Side-chain changes in a minibinder against a LigA subunit domain protein

The target was a bacterial extradiol ring-cleavage dioxygenase LigAB LigA subunit domain-containing protein.

Target sequence: MSLNAVEKVFWEFGTDPDRIAAFRADPDGYLAPYRLEPDERDMVKRVDLKALAERGVSTLLTMMVWPMLKGPEGMPFSYLEHMNGGVMPPFPGMPPQS

Starting binder, 85 residues: DEFKKLKKEIKAALKKIKKTLKKLKKKSKKGNKREVELALFFLKWLRRQADKAKSSEFLIGILLFAIIMVNEVFEIIAKEEKKEN

Predicted structure:
């Protein structure tokens, strides 16, 4: 239901990068046409992908949008840290720091 | 030139991942085709980042993210097959 709306938002970010710029310029205006619950809208605005994934948003969608929204620098590590509650998880495939 | 070599190898690895995902999409049930299609969209974006990459660490990060993504696709498919049992 509203989960489909969150996933539609993310799908459209991934397929049309100009939408990300529009979203950044006016998040509430950009999100208004989507049938988002208020807490879902807030999570999208915060880019709280962990919370959205816990509600059942596709992990693949969260992987795709994270570096597009937060920037590509540090992309797998910053994503993994975010999804693990701010703590870097043990590997998959990550080289040790320092 | 070590950087150029790494870039070429990582782009080749991303191409192999694309080939694997396309085969997987062909074999997948309709619901899983959407997930594999999404992975292919993201991989296209990752390949563009690899083309623009200016550091070895960033290139390696791209490949690692692609591997994490592929693992997630396989996990989703494995869950679907278990449900069908």
């Amino acid at each position: 239901m509203s989960l489909n709306a969150v996933e539609k938002v993310f799908w459209e970010f991934g397929t049309d990068p100009d939408r990300i710029a529009a979203f950044r310029a006016d998040p509430d205006g950009y999100l208004a046409p989507y049938r988002l619950e208020p807490d879902e809208r807030d999570m999208v605005k915060r880019v709280d992908l962990k919370a959205l994934a816990e509600r059942g948003v596709s992990t693949l969608l969260t992987m795709m949008v994270w570096p597009m929204l937060k920037g590509p620098e540090g992309m797998p590590f910053s994503y993994l840290e975010h999804m693990n509650g701010g703590v870097m998880p043990p590997f998959p495939g990550m080289p040790p720091q320092s | 030139d070590e950087f150029k070599k790494l870039k070429k190898e990582i782009k080749a690895a991303l191409k192999k991942i694309k080939k694997t995902l396309k085969k997987l999409k062909k074999k997948s049930k309709k619901g899983n085709k959407r997930e594999v299609e999404l992975a292919l969209f993201f991989l296209k974006w990752l390949r563009r980042q690899a083309d623009k990459a200016k550091s070895s660490e960033f290139l390696i990060g791209i490949l690692l993210f692609a591997i994490i993504m592929v693992n997630e696709v396989f996990e989703i498919i494995a869950k679907e097959e278990k449900k069908e049992n």

All structures and outcomes here were computed rather than measured, so real binding may differ.

1. The first step changed Ile68 to Val in the binder's third helix, and the variant's predicted binding underperformed the baseline, the best design so far. Isoleucine had rested against the target's Met63 and Leu80. Valine, one carbon shorter, kept Met63 and met Pro76 but no longer reached Leu80, which probably explains the drop. Ile68 stayed.

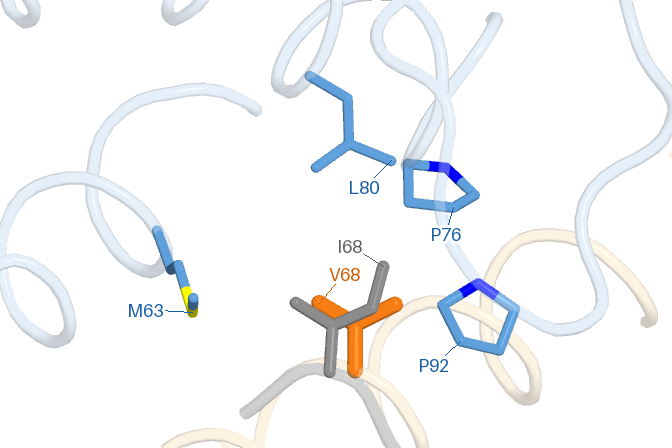
Ile68 to Val near the target's Met63, Pro76 and Leu80, with the old side chain gray, the new one orange and target residues blue. The close-ups each come from a single predicted structure, whose polar contacts are dashed; the text goes by what most predictions agree on, which may be fewer bonds.

2. Per the model, Gly61 to Arg, also in the third helix, appeared to boost binding. Glycine had only grazed the target's Met75 and Pro76. Arginine lay along Met75, Pro76 and Phe77 and hydrogen bonded to the backbone of Glu73. Its hydrocarbon stem and charged tip seemed well matched to a greasy surface with a polar group at the edge. This became the baseline.

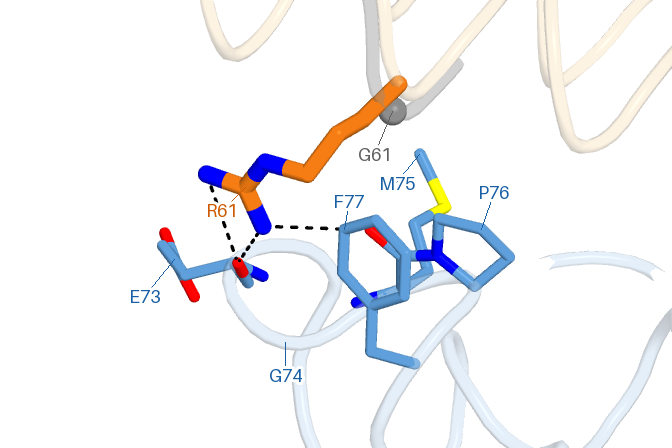
Gly61 to Arg beside the target's Glu73, Met75, Pro76 and Phe77.

3. Gln49 to Lys, in the second helix, left the binder neither more nor less potent in the predictions. Glutamine had touched the target's Met75, while lysine found no consistent partner. That contact apparently contributed little, and the baseline kept Gln49.

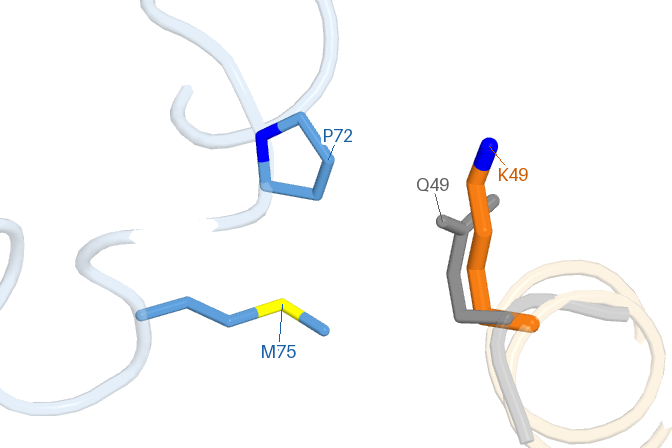
Gln49 to Lys near the target's Pro72 and Met75.

4. In a word, the predicted effect of Leu64 to Ile was neutral. From the binder's third helix, leucine had covered the target's Pro76 and Phe77, whereas isoleucine met only Pro76. Arg61 already lay against Phe77 in the baseline, which may have made leucine's share dispensable. Leu64 was retained.

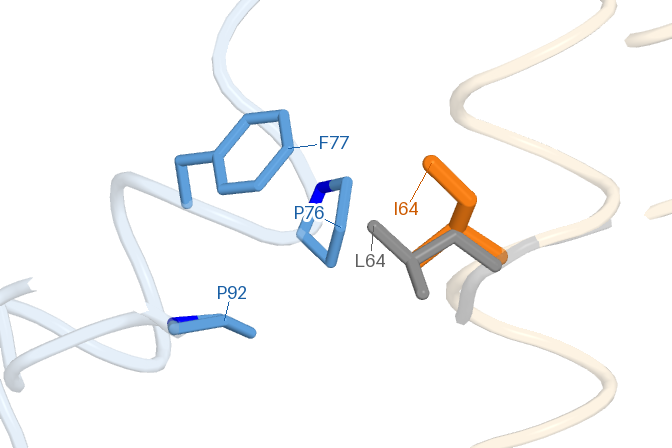
Leu64 to Ile next to the target's Pro76 and Phe77.

5. The Leu38 to Ile variant outperformed the baseline in predicted binding by a wide margin. This second-helix residue still nestled among the target's Trp11, Leu60 and Leu61, but gave up Met64. Elsewhere, the binder's Arg34 gained a salt bridge to the target's Glu7 and its Glu72 a hydrogen bond to Thr59, while its Phe42 lost touch with Pro67. Isoleucine branches closer to the backbone than leucine, and that shape may have let the binder settle where those polar pairs could form. The change was carried forward.

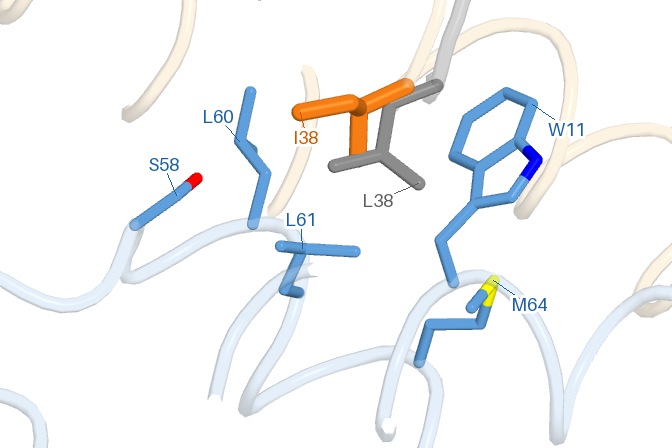
Leu38 to Ile among the target's Trp11, Leu60, Leu61 and Met64.

6. In the calculations, Arg61 to Ile appeared to compromise binding severely. Isoleucine kept only the target's Met75, losing Pro76, Phe77 and the hydrogen bond to the Glu73 backbone. A short, branched hydrocarbon has neither arginine's reach nor its hydrogen bond donors, so being nonpolar was apparently not enough. Arg61 stayed.

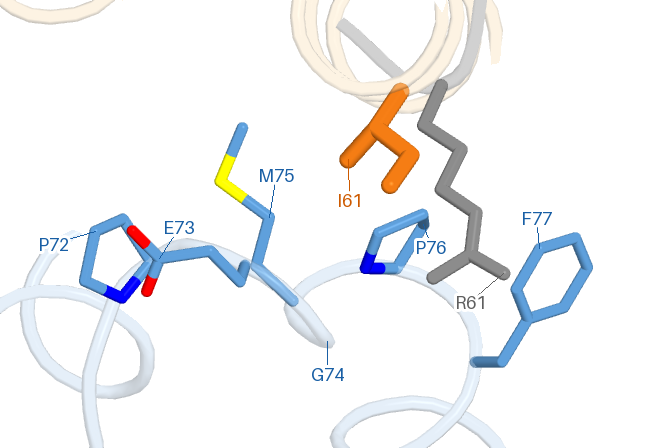
Arg61 to Ile alongside the target's Glu73, Met75, Pro76 and Phe77.

7. Glu35 to Asp, in the second helix, made no real difference to the binder's modelled potency. Glutamate had hydrogen bonded to Ser58 in a target loop. The shorter aspartate lost that bond and merely brushed Leu60, suggesting that the bond itself was not essential. The baseline kept Glu35.

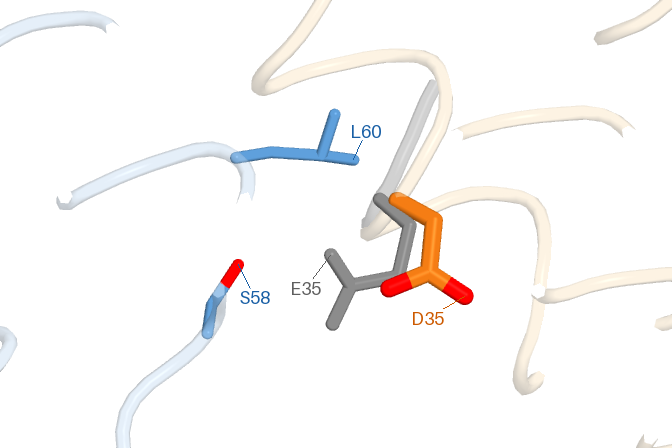
Glu35 to Asp near the target's Ser58 and Leu60.

8. If I had to sum up the prediction for Arg61 to Lys in a word, it'd be neutral. Lysine lost the target's Met75 but preserved the hydrogen bond to the Glu73 backbone and the contacts with Pro76 and Phe77. Set beside step 6, this suggested that a long, flexible chain ending in a positively charged donor was what counted. Arginine remained in place.

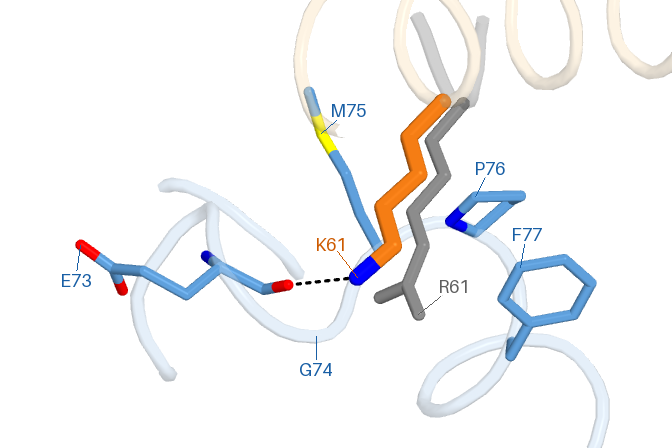
Arg61 to Lys beside the target's Glu73, Met75, Pro76 and Phe77.

9. With Phe42 to Tyr, in the second helix, computed binding fell far below the baseline. Phenylalanine had sat against the target's Met63 and Met64. Tyrosine kept both, reached Pro67 and hydrogen bonded to the Met63 backbone, so the contacts alone did not explain the loss. Possibly the hydroxyl crowded this nonpolar spot, or cost more to strip of water than its bond repaid. Phe42 stayed.

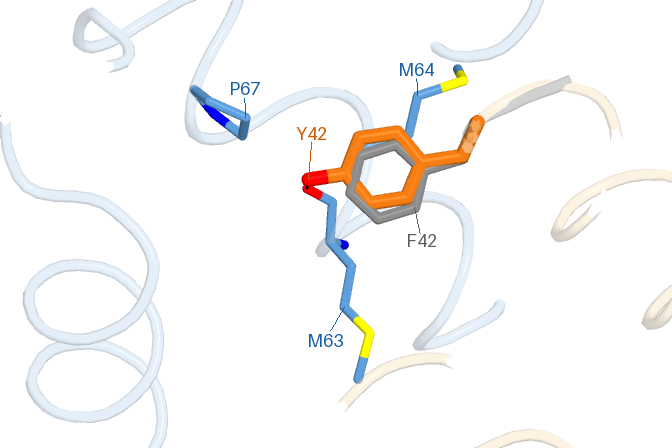
Phe42 to Tyr against the target's Met63, Met64 and Pro67.

10. According to the model, Glu72 to Ala, in the third helix, appeared to weaken binding. The binder's glutamate had hydrogen bonded to the target's Thr59 while lying against Thr59, Leu60 and Met63. Alanine reached only Met63. The bond and the packing went together, so either or both could have mattered. Glu72 was kept.

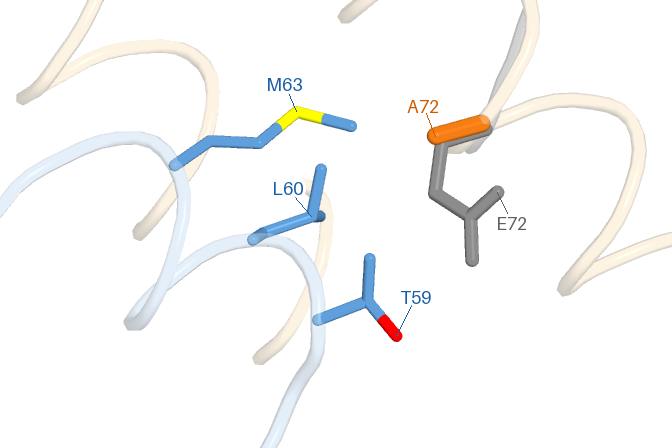
Glu72 to Ala by the target's Thr59, Leu60 and Met63.

11. Trp45 to Tyr, in the second helix, rendered the binder about as potent as before in the predictions. Both rings covered the target's Pro67, Met68 and Met75, and the binder's Gln49 additionally picked up the target's Pro72. The smaller aromatic seemed sufficient for this patch, but with no gain the baseline retained Trp45.

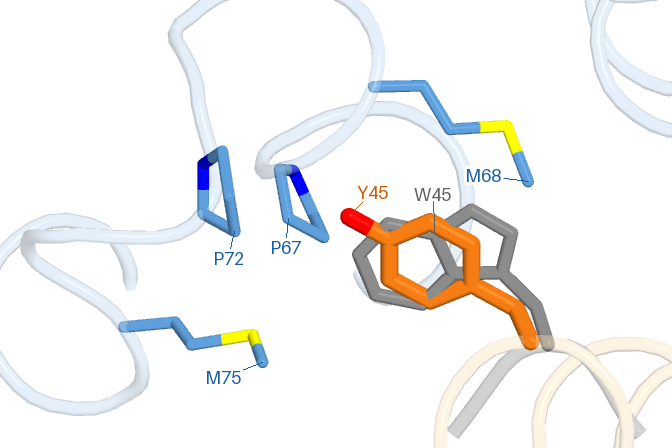
Trp45 to Tyr near the target's Pro67, Met68, Pro72 and Met75.

12. The one-word prediction for Phe65 to Tyr was worse. In the third helix, either ring touched the target's Met63, Pro67, Met75, Pro76 and Tyr79. Tyrosine added a hydrogen bond to the Met63 backbone, and the binder's Phe42 regained Pro67. As in step 9, the new bond brought no benefit, perhaps because a hydroxyl fitted poorly in such nonpolar surroundings. The change was dropped.

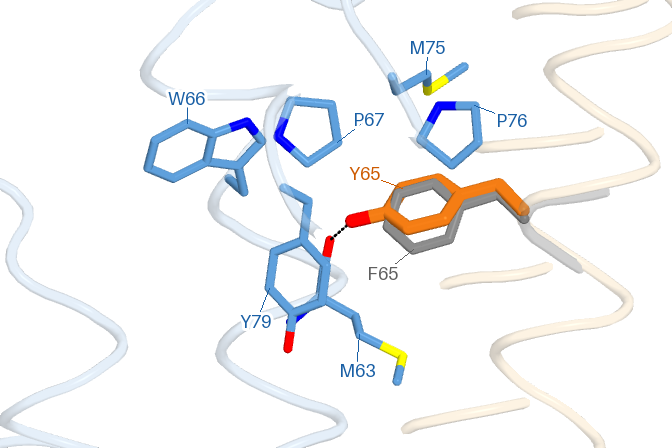
Phe65 to Tyr among the target's Met63, Pro67, Met75, Pro76 and Tyr79.

13. The Arg61 to Gly variant, which undid step 2, underperformed the baseline in predicted binding. Glycine only skimmed the target's Pro76, giving up the Glu73 hydrogen bond along with Met75 and Phe77. The binder's Leu64 and Ile68 also came away from Pro76, suggesting that arginine helped hold this part of the third helix against the target. Arg61 stayed.

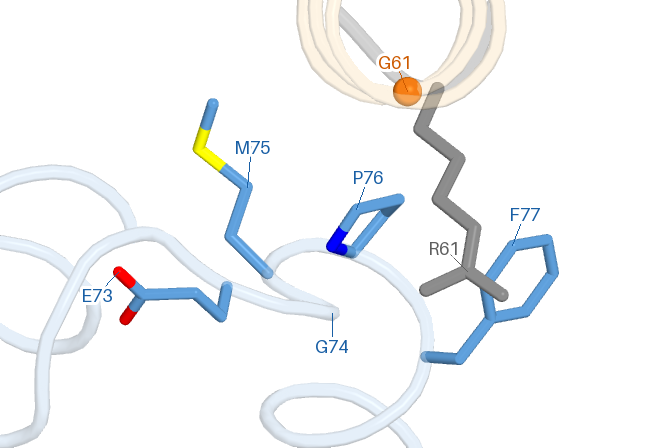
Arg61 to Gly near the target's Glu73, Met75, Pro76 and Phe77.

14. Per the predictions, Leu46 to Val, in the second helix, appeared to compromise binding heavily. Leucine had reached Met75 in a target loop, while valine made no stable contact with the target. The shorter side chain may have left a gap beside that methionine, and valine's lower preference for helices could have added to the cost. Leu46 was retained.

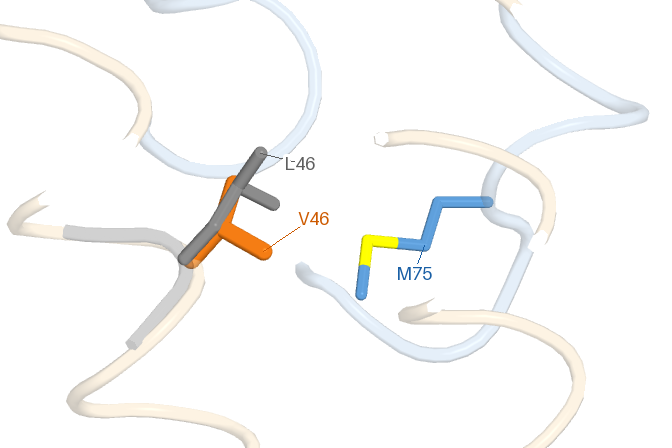
Leu46 to Val beside the target's Met75.

15. Glu35 to Ile rendered the binder less potent in the model. Isoleucine traded the hydrogen bond to the target's Ser58 for contact with Leu60, and the binder's Phe42 again met Pro67. Aspartate had lost the same bond without penalty, so the likelier problem was a branched, nonpolar side chain at a spot that suited polar ones. Glu35 stayed.

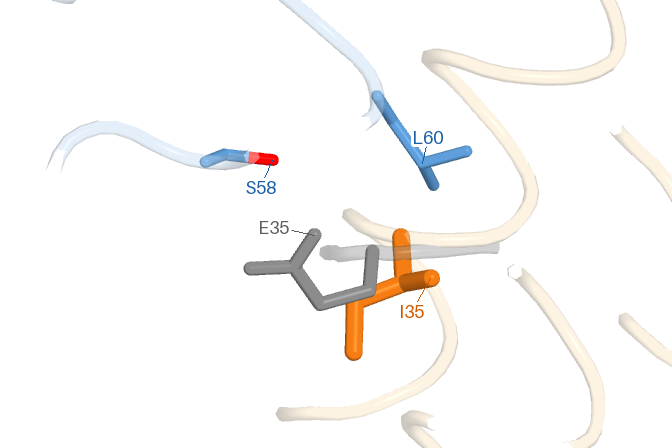
Glu35 to Ile next to the target's Ser58 and Leu60.

16. Summed up in a word, Phe65 to Ala was predicted to be neutral. The ring's broad contact with the target's Met63, Pro67, Met75, Pro76 and Tyr79 shrank to a faint touch on Met75 and Pro76, while the binder's Phe42 gained Pro67. The contacts did not explain why this cost so little. The position apparently tolerated losing its ring better than gaining a hydroxyl. The baseline kept Phe65.

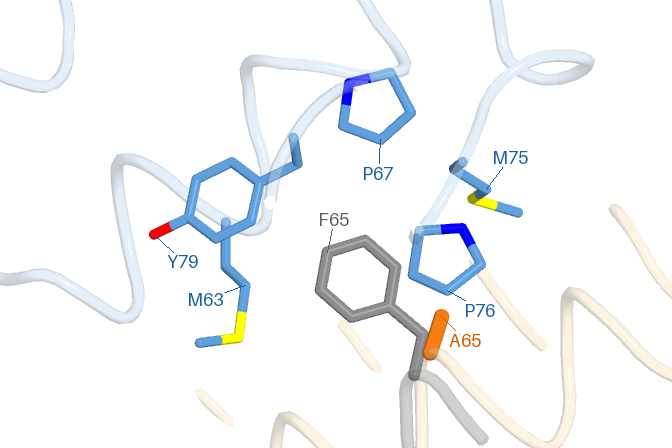
Phe65 to Ala near the target's Met63, Pro67, Met75, Pro76 and Tyr79.

17. The modelled binding of the Phe41 to Leu variant outperformed the baseline. Both side chains reached from the second helix to the target's Trp11, Gly14, Thr15 and Met64, so the gain was not a matter of new partners. The smaller leucine may simply have fitted this helical surface more comfortably than a flat ring. This became the baseline.

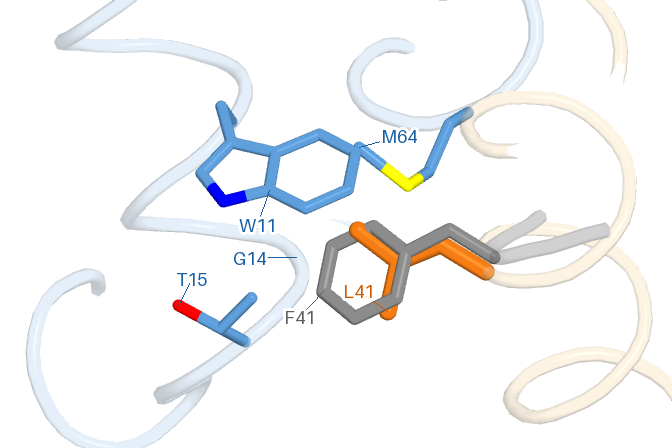
Phe41 to Leu against the target's Trp11, Gly14, Thr15 and Met64.

18. By the model's account, Ala39 to Trp, in the second helix, appeared to undermine binding badly. Like alanine, tryptophan hardly reached the target's Leu60. Elsewhere, the binder's Glu35 gained contact with Leu60 and its Phe42 with Pro67. The contacts gave no clear cause, though so bulky a ring may have disturbed the binder's own packing. Ala39 stayed.

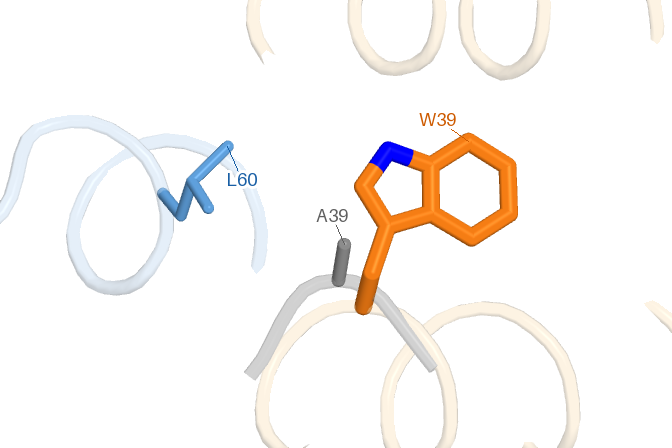
Ala39 to Trp near the target's Leu60.

19. Glu35 to Gln rendered the binder neither more nor less potent in the predictions. Glutamine has the same reach without the charge, and it kept the hydrogen bond to the target's Ser58. Together with steps 7 and 15, this pointed to polarity mattering more here than charge or length. Glu35 was kept.

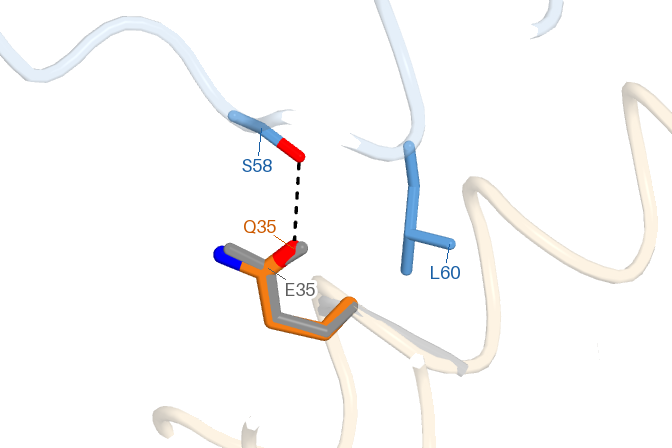
Glu35 to Gln beside the target's Ser58 and Leu60.

The best design overall carried Gly61 to Arg, Leu38 to Ile and Phe41 to Leu. It was predicted to bind far better than the starting binder, and its interface was modelled with confidence.

Final binder: DEFKKLKKEIKAALKKIKKTLKKLKKKSKKGNKREVEIALLFLKWLRRQADKAKSSEFLIRILLFAIIMVNEVFEIIAKEEKKEN

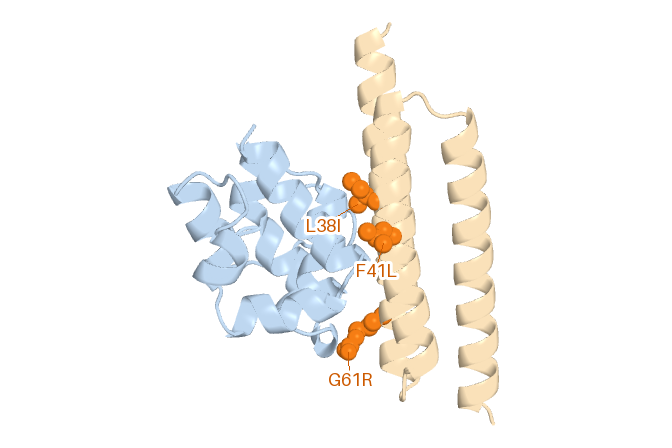
The whole final complex, with the target pale blue, the binder pale orange and the side chains that differ from the start as orange spheres.

For this target, the predictions favored a mostly nonpolar face across the binder's second and third helices. That meant Ile38 against the target's Trp11, Leu60 and Leu61, Leu41 against Trp11, Gly14, Thr15 and Met64, and Phe42 against Met63 and Met64. The binder's Leu46 and Ile68 both did better than the shorter valine. At binder position 45, either tryptophan or tyrosine served to cover the target's Pro67, Met68 and Met75.

Among the binder's polar positions, the predictions favored arginine or lysine at 61 to reach the target's Glu73 backbone, Pro76 and Phe77, glutamate at 72 against Thr59, and glutamate, aspartate or glutamine at 35. The binder's Arg34 paired with the target's Glu7 but was never varied. Lysine at 49, isoleucine at 64 and alanine at 65 were all tolerated.

The changes to avoid, going by the predictions, were tyrosine at 42 or 65, isoleucine or glycine at 61, valine at 46 or 68, alanine at 72, isoleucine at 35 and tryptophan at 39. Around the target's Met63, they favored keeping the binder's rings nonpolar, even when a hydroxyl could add a hydrogen bond.